# Fitting an antibody to a YokE-like PH domain

How does an antibody cover an exposed hydrophobic patch when the surrounding surface is full of positive charges and backbone polar groups? Burying the patch is favorable, but every polar group stripped of water needs a new partner. This is the problem posed by our site on a YokE-like PH domain-containing protein from Clostridia.

Target sequence: MAIKIYTENFPEKIMEKLFSNHVISQKDDILAVYVNTFLGHINDACIITPEKIIQWINKRNAVERKVLSFKKIKDITYEEKGLYGYINYHLSTKKTFVIKLNRQDGEKFYNLSRETWEKSEE

Starting antibody Fv: VH: DVQLQESGPGLVKPSQSLSLTCTVTGYSDISGAYQNWIRQFPGNKLEWMGYIDESGSTDYNPSLKSRISITRDTSKNQFFLQLNSVTTEDTATYYCAIVAENSQYWGQGTLVTVSA VL: DIVLTQSPTIMSVSPGEKVTLTCSASSSDEDAVFYWYQQKPGSSPKVWIYSTSNLMSGVPARFSGSGSGTSYSLTISSMEAEDAASYFCLQDDLGLWTFGGGTKLELK

Folding the sequences together gives this model.
């Protein structure tokens, strides 16, 4: 598995795949992209926009797109265990979505998520 | 148990088209994976030829892009290679492969000889 | 485009010897991910090491991978007969694969 986080200079190939799979649309203003790949196959992705977080799971028996509107997010928490960082998106419905990242990349993506969410709350 | 099997003619004449089929069993729906073609020349060099991804979009090795086409039929769990205008330099063992989450599966390969 | 160079083309080693196989890239690309493949005669290639240094399931612990930038290596701490095979490096550049020319590892 290879994890990449982009905040600028988004690779055209990655963005084309996310668009072709209907993960993102022309209306989305993309602030950051996390992708987890194996031999070019995108296993999962997470996208930050000014209004929402988009999670895409693209696994053998589980293909799922989830939209996490900032209006429905109650809190975003972060914890580190071993080599990993865990970003917890706590929804007003009391459901929680968890993204597991490399420890060094996890804090960066958490900070972007939290900053964007806090701005959306203003 | 995932298995891939290449099928098609083992002998093709120069200037004709090479057409191969990959049949996938033990994997319920290949549309969630990338379907790849790879060839191995005499002398063991490997060349990635191209893929078709889960959305149906293709990408090809630039060296082949003018004469290659990869397509699929997901209802039959099959995907296809067409290579046009072949020469003797296209003689190789052709492999199909699929990539999914943390997994890669290859066929056993089929030798295609291009000879007059 | 990128060229992956593996030298020598053939390497003969005695049982128990340490083996180091090298792969040199013509340029560096931070979006690219490196892999190693093992291929035995009569079989298709198998991904052996992913993301530079991670062993695929079932790969013996005597194997290791390392590298960065343009220089990558596969090491076998102690050569065993079953390790005799061809080894290829691969660069995955956002779905585009480039293979190295390979090194055939033989048992002396």
């Amino acid at each position: 598995m290879a994890i990449k986080i982009y905040t600028e200079n988004f690779p055209e190939k990655i963005m084309e795949k996310l668009f072709s799979n209907h993960v993102i649309s022309q209306k989305d203003d993309i602030l950051a992209v996390y992708v987890n790949t194996f031999l070019g196959h995108i296993n999962d992705a997470c996208i930050i926009t000014p209004e929402k977080i988009i999670q895409w799971i693209n696994k053998r028996n589980a293909v799922e797109r989830k939209v996490l509107s900032f209006k429905k997010i109650k809190d975003i928490t972060y914890e580190e265990k071993g080599l990993y960082g865990y970003i917890n998106y706590h929804l007003s419905t009391k459901k929680t979505f968890v993204i597991k990242l490399n420890r060094q990349d996890g804090e960066k993506f958490y900070n972007l998520s939290r900053e964007t969410w806090e701005k959306s709350e203003e | 148990d995932v298995q891939l099997q290449e099928s098609g003619p083992g002998l093709v004449k120069p200037s004709q088209s090479l057409s191969l089929t990959c049949t996938v069993t033990g994997y319920s729906d290949i549309s969630g994976a990338y379907q790849n073609w790879i060839r191995q020349f005499p002398g063991n060099k490997l060349e990635w030829m191209g893929y078709i991804d889960e959305s149906g979009s293709t990408d090809y090795n630039p060296s082949l892009k003018s004469r290659i086409s990869i397509t699929r039929d997901t209802s039959k769990n099959q995907f296809f290679l067409q290579l046009n205008s072949v020469t003797t330099e296209d003689t190789a063992t052709y492999y199909c492969a699929i990539v999914a989450e943390n997994s890669q599966y290859w066929g056993q390969g089929t030798l295609v000889t291009v000879s007059a | 485009d990128i060229v992956l160079t593996q030298s020598p083309t053939i390497m003969s080693v005695s049982p128990g010897e340490k083996v180091t196989l090298t792969c040199s890239a013509s340029s560096s690309d931070e979006d690219a991910v490196f892999y190693w493949y093992q291929q035995k005669p009569g079989s298709s290639p198998k991904v052996w090491i992913y993301s530079t240094s991670n062993l695929m399931s079932g790969v013996p612990a005597r194997f290791s991978g390392s590298g960065s930038g343009t220089s990558y290596s596969l090491t076998i701490s102690s050569m065993e007969a079953e390790d005799a095979a061809s080894y290829f490096c691969l660069q995955d550049d956002l779905g585009l694969w480039t293979f190295g020319g390979g090194t055939k590892l033989e048992l002396k």

All structures and binding effects here are model predictions, and experiments might show something different.

Numbering is sequential along each chain and follows no antibody scheme. Antibody residues are marked heavy or light, and unmarked residues belong to the target.

At the start, both chains surround the hydrophobic F38 and L39. Heavy-chain carboxylates meet K13 and K17 on a helix, while heavy CDR1 and CDR3 reach toward K59 and R60. Each variant is made from the current lead, initially the starting design, and compared with it.

## Heavy D59M; light D31S and D92L

Heavy D59 forms a salt bridge with K13, and light D31 hydrogen-bonds to Y6. Light D92 rests against L39 and bonds to the G40 backbone.

This variant's predicted binding falls far below the lead's, and it is dropped. Its placement is too uncertain to read contacts from, though removing carboxylates that all have polar partners is a plausible cost.

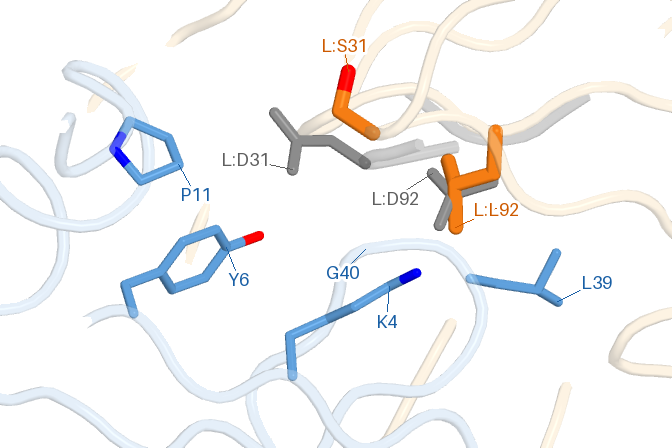
Light D92L and D31S, laid onto the earlier pose near Y6, L39 and G40, with old side chains gray, new ones orange and target residues blue. Only one of the repeated predictions is pictured each time, with dashes for its possible hydrogen bonds; the text follows the consensus of the predictions, so the two can differ.

## Heavy Y34L and A100V

Heavy Y34 lies against K17, G40 and H41, hydrogen-bonding to K17 and the G40 backbone. Heavy A100 only grazes F38, H41 and N43.

The model predicts improved binding, and this becomes the current lead. Heavy L34 still touches G40 and H41, while heavy V100 remains peripheral. Heavy E54 and V99 gain contact with H41, although heavy D53 loses its bridge to K17. Removing the bulky ring may let neighbors settle around H41.

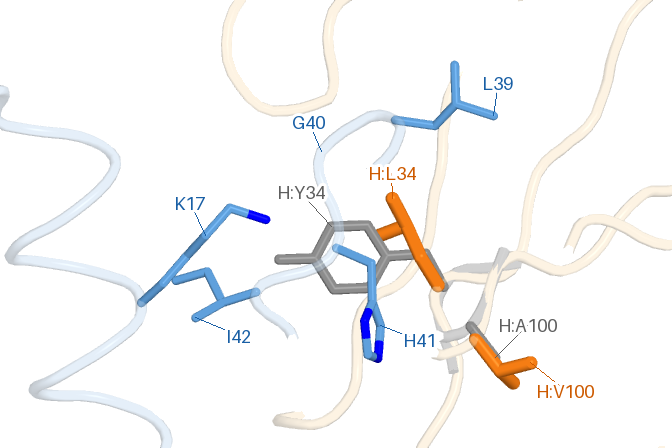
Heavy Y34L and A100V beside K17, G40 and H41.

## Heavy Y27W, G32N and E54H

Heavy Y27 lies against R60, the heavy G32 backbone bonds to H41, and heavy E54 bonds to H41 and N58.

Predicted binding is probably indistinguishable from the lead's, so the lead stays. Heavy W27 keeps the R60 contact, and heavy N32 adds a bond to the R60 backbone. Heavy H54 trades the glutamate's hydrogen bonds for contact with V63. Gains and losses may cancel.

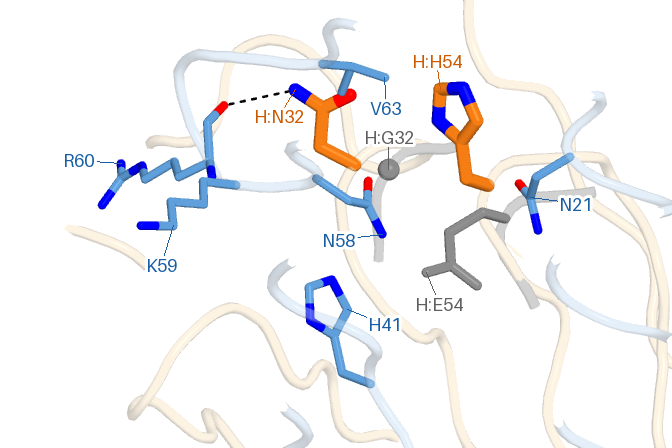
Heavy G32N and E54H with H41, N58, R60 and V63.

## Heavy Y27W, G32N, L34S and Y51W

Heavy Y27 meets R60, heavy G32 bonds through its backbone to H41, and heavy L34 touches G40 and H41. Heavy Y51 scarcely reaches K13 and K17.

In the model, this variant outperforms the current lead and replaces it. Heavy W27 stays on R60. Heavy N32 bonds to N58 and the K59 and R60 backbones, and touches V63. Heavy S34 hydrogen-bonds to H41, while heavy W51 covers K17, G40 and H41. The small serine may make room for the indole, although no mutation is tested alone.

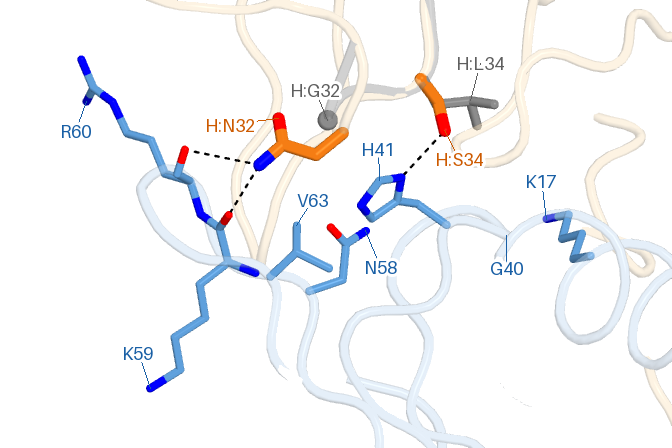
Heavy G32N and L34S with H41, N58, K59 and R60.

## Heavy N32G and V100A

These mutations restore starting residues. Heavy N32 bonds along N58 to R60 and touches V63, while heavy V100 contacts R60.

The model predicts impaired binding, so the lead is kept. Both smaller residues only skim the target, and heavy E54 loses a salt bridge with K17. At least one of the removed side chains probably supplies useful reach.

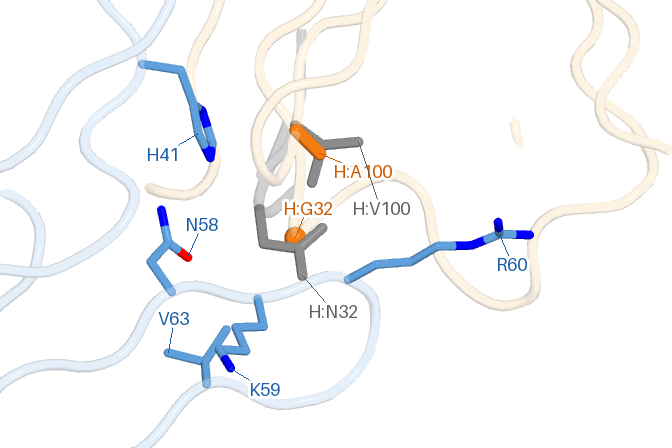
Heavy N32G and V100A near H41, N58 and R60.

## Heavy N32T; light L90Y

Heavy N32 holds the N58 to R60 stretch, whereas light L90 only brushes L39.

Binding is predicted to be much looser, and the variant is set aside. Heavy T32 keeps V63 but loses the hydrogen bonds, and light Y90 now presses against L39. Threonine may be too short to replace the amide, or tyrosine may crowd the region between the antibody chains.

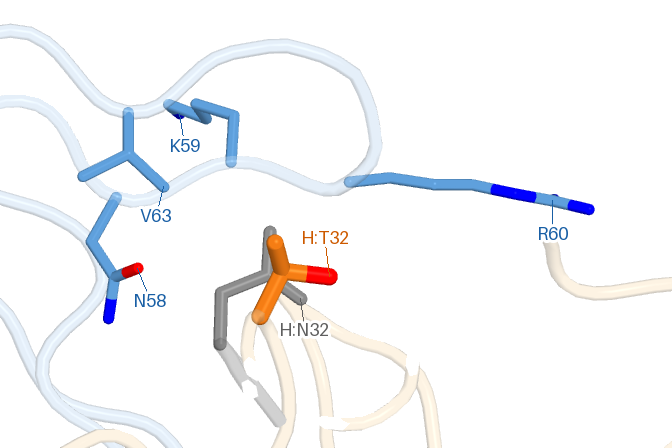
Heavy N32T with N58, K59, R60 and V63.

## Heavy V100A and N102P

In CDR3, heavy V100 contacts R60 and heavy N102 hydrogen-bonds to N43.

The variant's computed binding badly trails that of the lead, which stays. Heavy A100 only grazes H41, heavy P102 makes no lasting contact, and heavy N32 and S34 lose hydrogen bonds. Proline restricts the backbone and may reshape the loop, disturbing its neighbors.

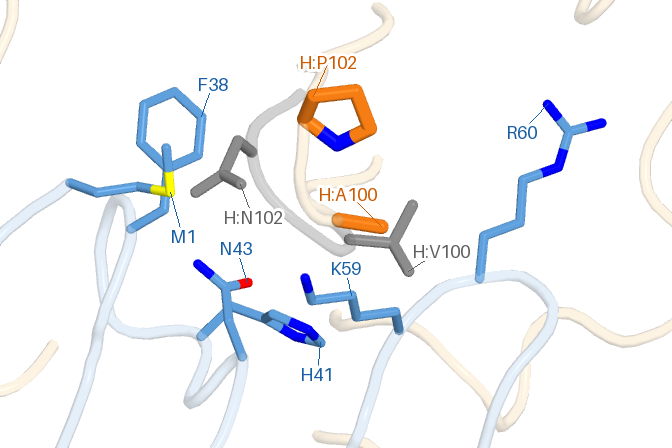
Heavy N102P and V100A near H41, N43 and R60.

## Light L90P and W97Y

Light L90 sits at the fringe of L39, while light W97 lies against that leucine and bonds to its backbone.

The prediction is severely impaired binding, and neither mutation is kept. Light Y97 preserves both kinds of interaction, and light P90 loses only a marginal contact, so these contacts do not explain the size of the drop. Proline may distort the base of light CDR3.

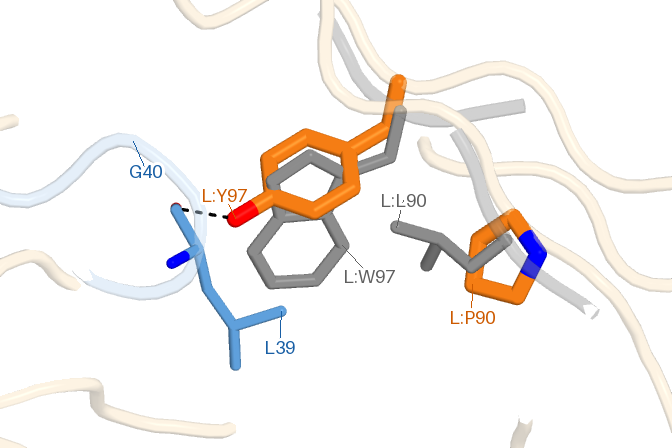
Light W97Y and L90P beside L39 and G40.

## Heavy S34A, V100M and S103N; light D92G

Heavy S34 bonds to H41, heavy V100 touches R60, and heavy S103 brushes F38. Light D92 engages L39 and the G40 backbone.

By prediction, this variant is probably looser than the lead, and it is dropped. Heavy M100 spreads across H41, K59 and R60, while heavy N103 stays marginal. Heavy A34 loses the hydrogen bond, and light G92 disengages. The extra packing apparently cannot repay those polar losses.

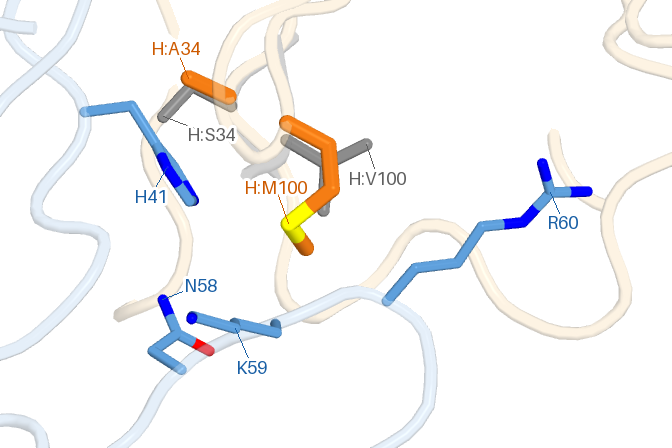
Heavy V100M and S34A with H41, K59 and R60.

## Heavy E101D; light D31E, Y50R and D92R

Heavy E101 touches K59 and bonds to N43 and the R60 backbone. Light D31 bonds to Y6, framework residue light Y50 covers M1 and F38, and light D92 meets L39 and G40.

Modelled binding falls far short of the lead's, so the lead stays. No reliable pose emerges. Arginines may be unwelcome near a hydrophobic patch within a positively charged site.

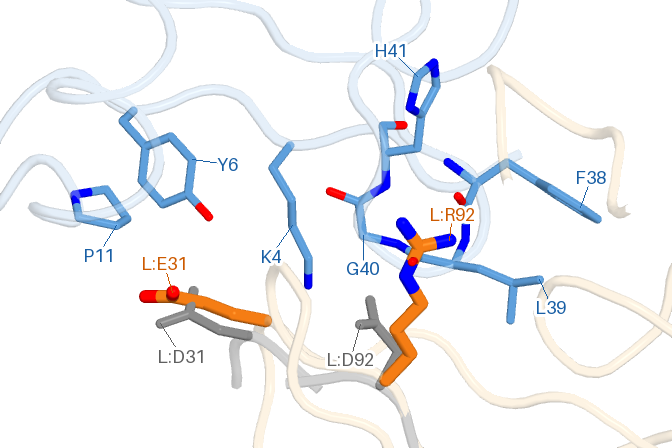
Light D31E and D92R, laid onto the earlier pose near Y6, L39 and G40.

## Heavy W27Y, S34D, E101Y and Q104E

Heavy W27 lies against R60, and heavy S34 bonds to H41. Heavy E101 engages N43, K59 and R60, while heavy Q104 touches L39.

The model returns weaker binding, and the variant is discarded. Heavy Y27 and E104 keep their partners, and heavy D34 adds a salt bridge with K17. However, heavy Y101 lacks the glutamate's hydrogen bonds, and heavy N32 loses its bonds to N58 and K59. These losses may outweigh the new charge pair.

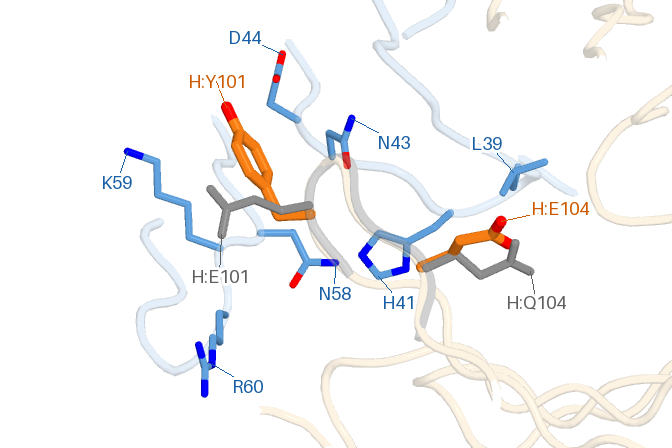
Heavy E101Y and Q104E with L39, N43, K59 and R60.

## Heavy E54H, V99T and N102E

Heavy E54 bridges to K17, touches H41 and bonds to the I42 backbone. Heavy V99 contacts F38, L39 and H41, and heavy N102 bonds to N43.

The model marks this variant as probably tighter, making it the current lead. Heavy H54 moves to V63, heavy T99 retains F38 and L39, and heavy E102 meets M1. Heavy D53 and S55 gain hydrogen bonds to N21, suggesting a better-seated CDR2. Heavy E54H also appears in the earlier neutral variant, so it cannot simply take the credit.

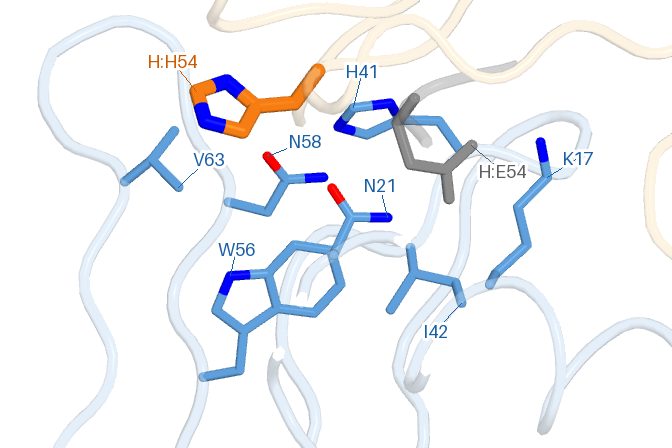
Heavy E54H among K17, N21, H41 and V63.

## Heavy N32M and A33F; light D92F

Heavy N32 bonds to the R60 backbone and touches V63, while heavy A33 grazes H41. Light D92 touches L39 and bonds to the G40 backbone.

This variant greatly underperforms the lead in predicted binding and is dropped. Heavy M32 shifts to N61, heavy F33 makes little contact, and light F92 covers L39 and G40 without the hydrogen bond. These nonpolar side chains probably leave target backbone groups unsatisfied.

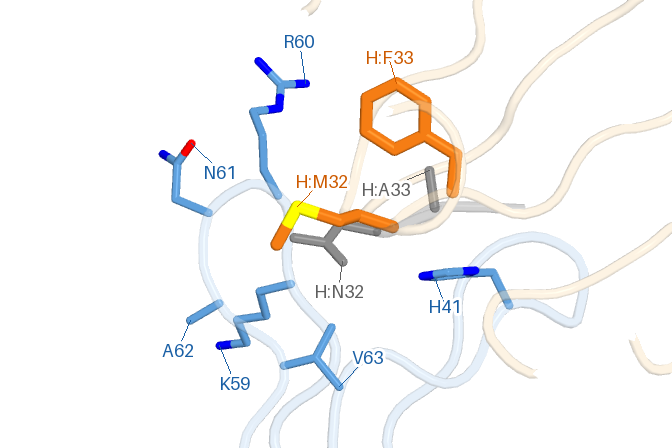
Heavy N32M and A33F near H41, R60, N61 and V63.

## Heavy G26T and V100I

The heavy G26 backbone bonds to R60, and heavy V100 nestles against H41, K59 and R60.

Computed binding is impaired, leaving the lead in place. Heavy T26 loses R60, heavy I100 loses H41, and heavy D59 loses its bridge to K13. Glycine may permit a backbone shape that threonine resists, or isoleucine may fit less well.

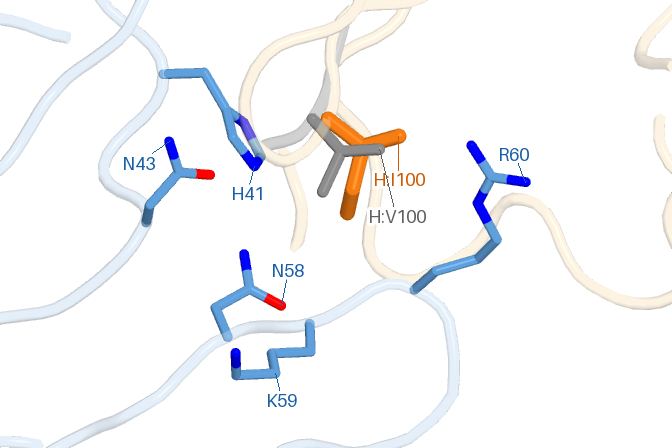
Heavy V100I with H41, K59 and R60.

## Heavy V100Q and E101Q; light D31M and L94F

Heavy V100 and E101 together engage H41, N43, K59 and R60. Light D31 bonds to Y6, and light L94 contacts P11, K13 and I14.

Binding is expected to be looser, so these mutations are left behind. Heavy Q100 gains hydrogen bonds along N58 to R60, but heavy Q101 retains only N43. Light M31 touches Y6 and P11 without hydrogen bonding, and light F94 loses P11. The new bonds seem insufficient to offset those losses.

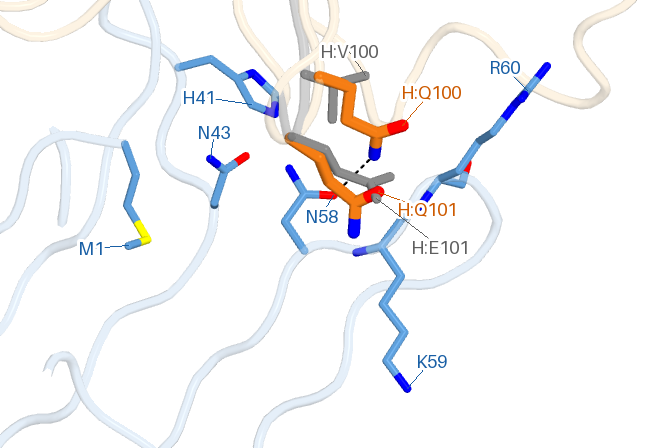
Heavy V100Q and E101Q with N43, N58, K59 and R60.

## Heavy S34T and E101Q; light D31Y

Heavy S34 bonds to H41, heavy E101 engages N43, K59 and R60, and light D31 bonds to Y6.

The variant's predicted binding trails the lead's, and it is not kept. Heavy T34 preserves the H41 bond, heavy Q101 merely touches N43, and light Y31 rests on Y6 and P11 without a hydrogen bond. As in the preceding variant, losing either carboxylate could be responsible.

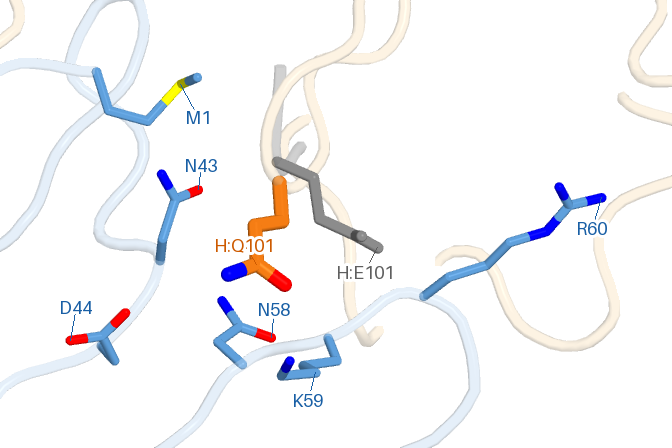
Heavy E101Q near N43, K59 and R60.

## The final design

The best design overall carries heavy Y27W, G32N, Y34S, Y51W, E54H, V99T, A100V and N102E, with an unchanged light chain. Its predicted binding is far better than the starting design's, and its interface is modelled with confidence.

Final sequence: VH: DVQLQESGPGLVKPSQSLSLTCTVTGWSDISNASQNWIRQFPGNKLEWMGWIDHSGSTDYNPSLKSRISITRDTSKNQFFLQLNSVTTEDTATYYCAITVEESQYWGQGTLVTVSA VL: DIVLTQSPTIMSVSPGEKVTLTCSASSSDEDAVFYWYQQKPGSSPKVWIYSTSNLMSGVPARFSGSGSGTSYSLTISSMEAEDAASYFCLQDDLGLWTFGGGTKLELK

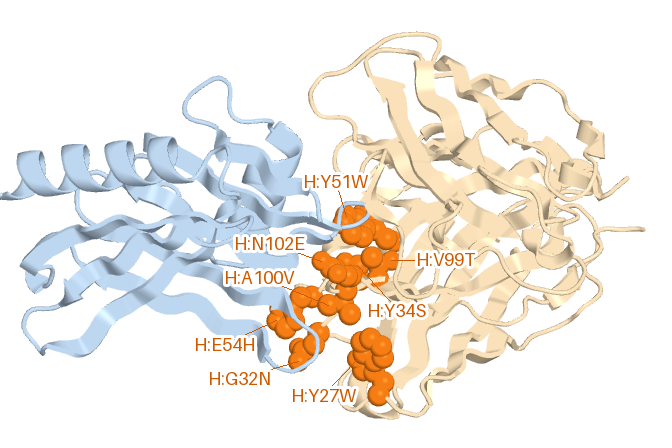
The final complex, with the target pale blue, the antibody pale orange and side chains that differ from the start as orange spheres.

## What this target wants

Because mutations come in groups, preferences at single positions remain inferences. The predictions favor a largely nonpolar cover for F38 and L39, supplied by light Y35, Y50, M56 and W97 with heavy T99. Beside it, they favor light D92 bonding to the G40 backbone: every variant replacing this aspartate fares worse.

Around H41, the favored pairing is a small hydrogen-bonding residue, heavy S34, with a broad aromatic, heavy W51. Near R60, it is flexible heavy G26, aromatic heavy W27, the amide of heavy N32 and a medium-sized heavy V100. Carboxylates are favored at heavy D53 and D59 facing the helix lysines, at heavy E101 beside K59, and at light D31 opposite Y6.

The predictions argue against proline at the tested CDR3 positions, arginine beside the hydrophobic patch, and trading established hydrogen bonds for bulk. They favor covering the patch while keeping the polar groups around it partnered.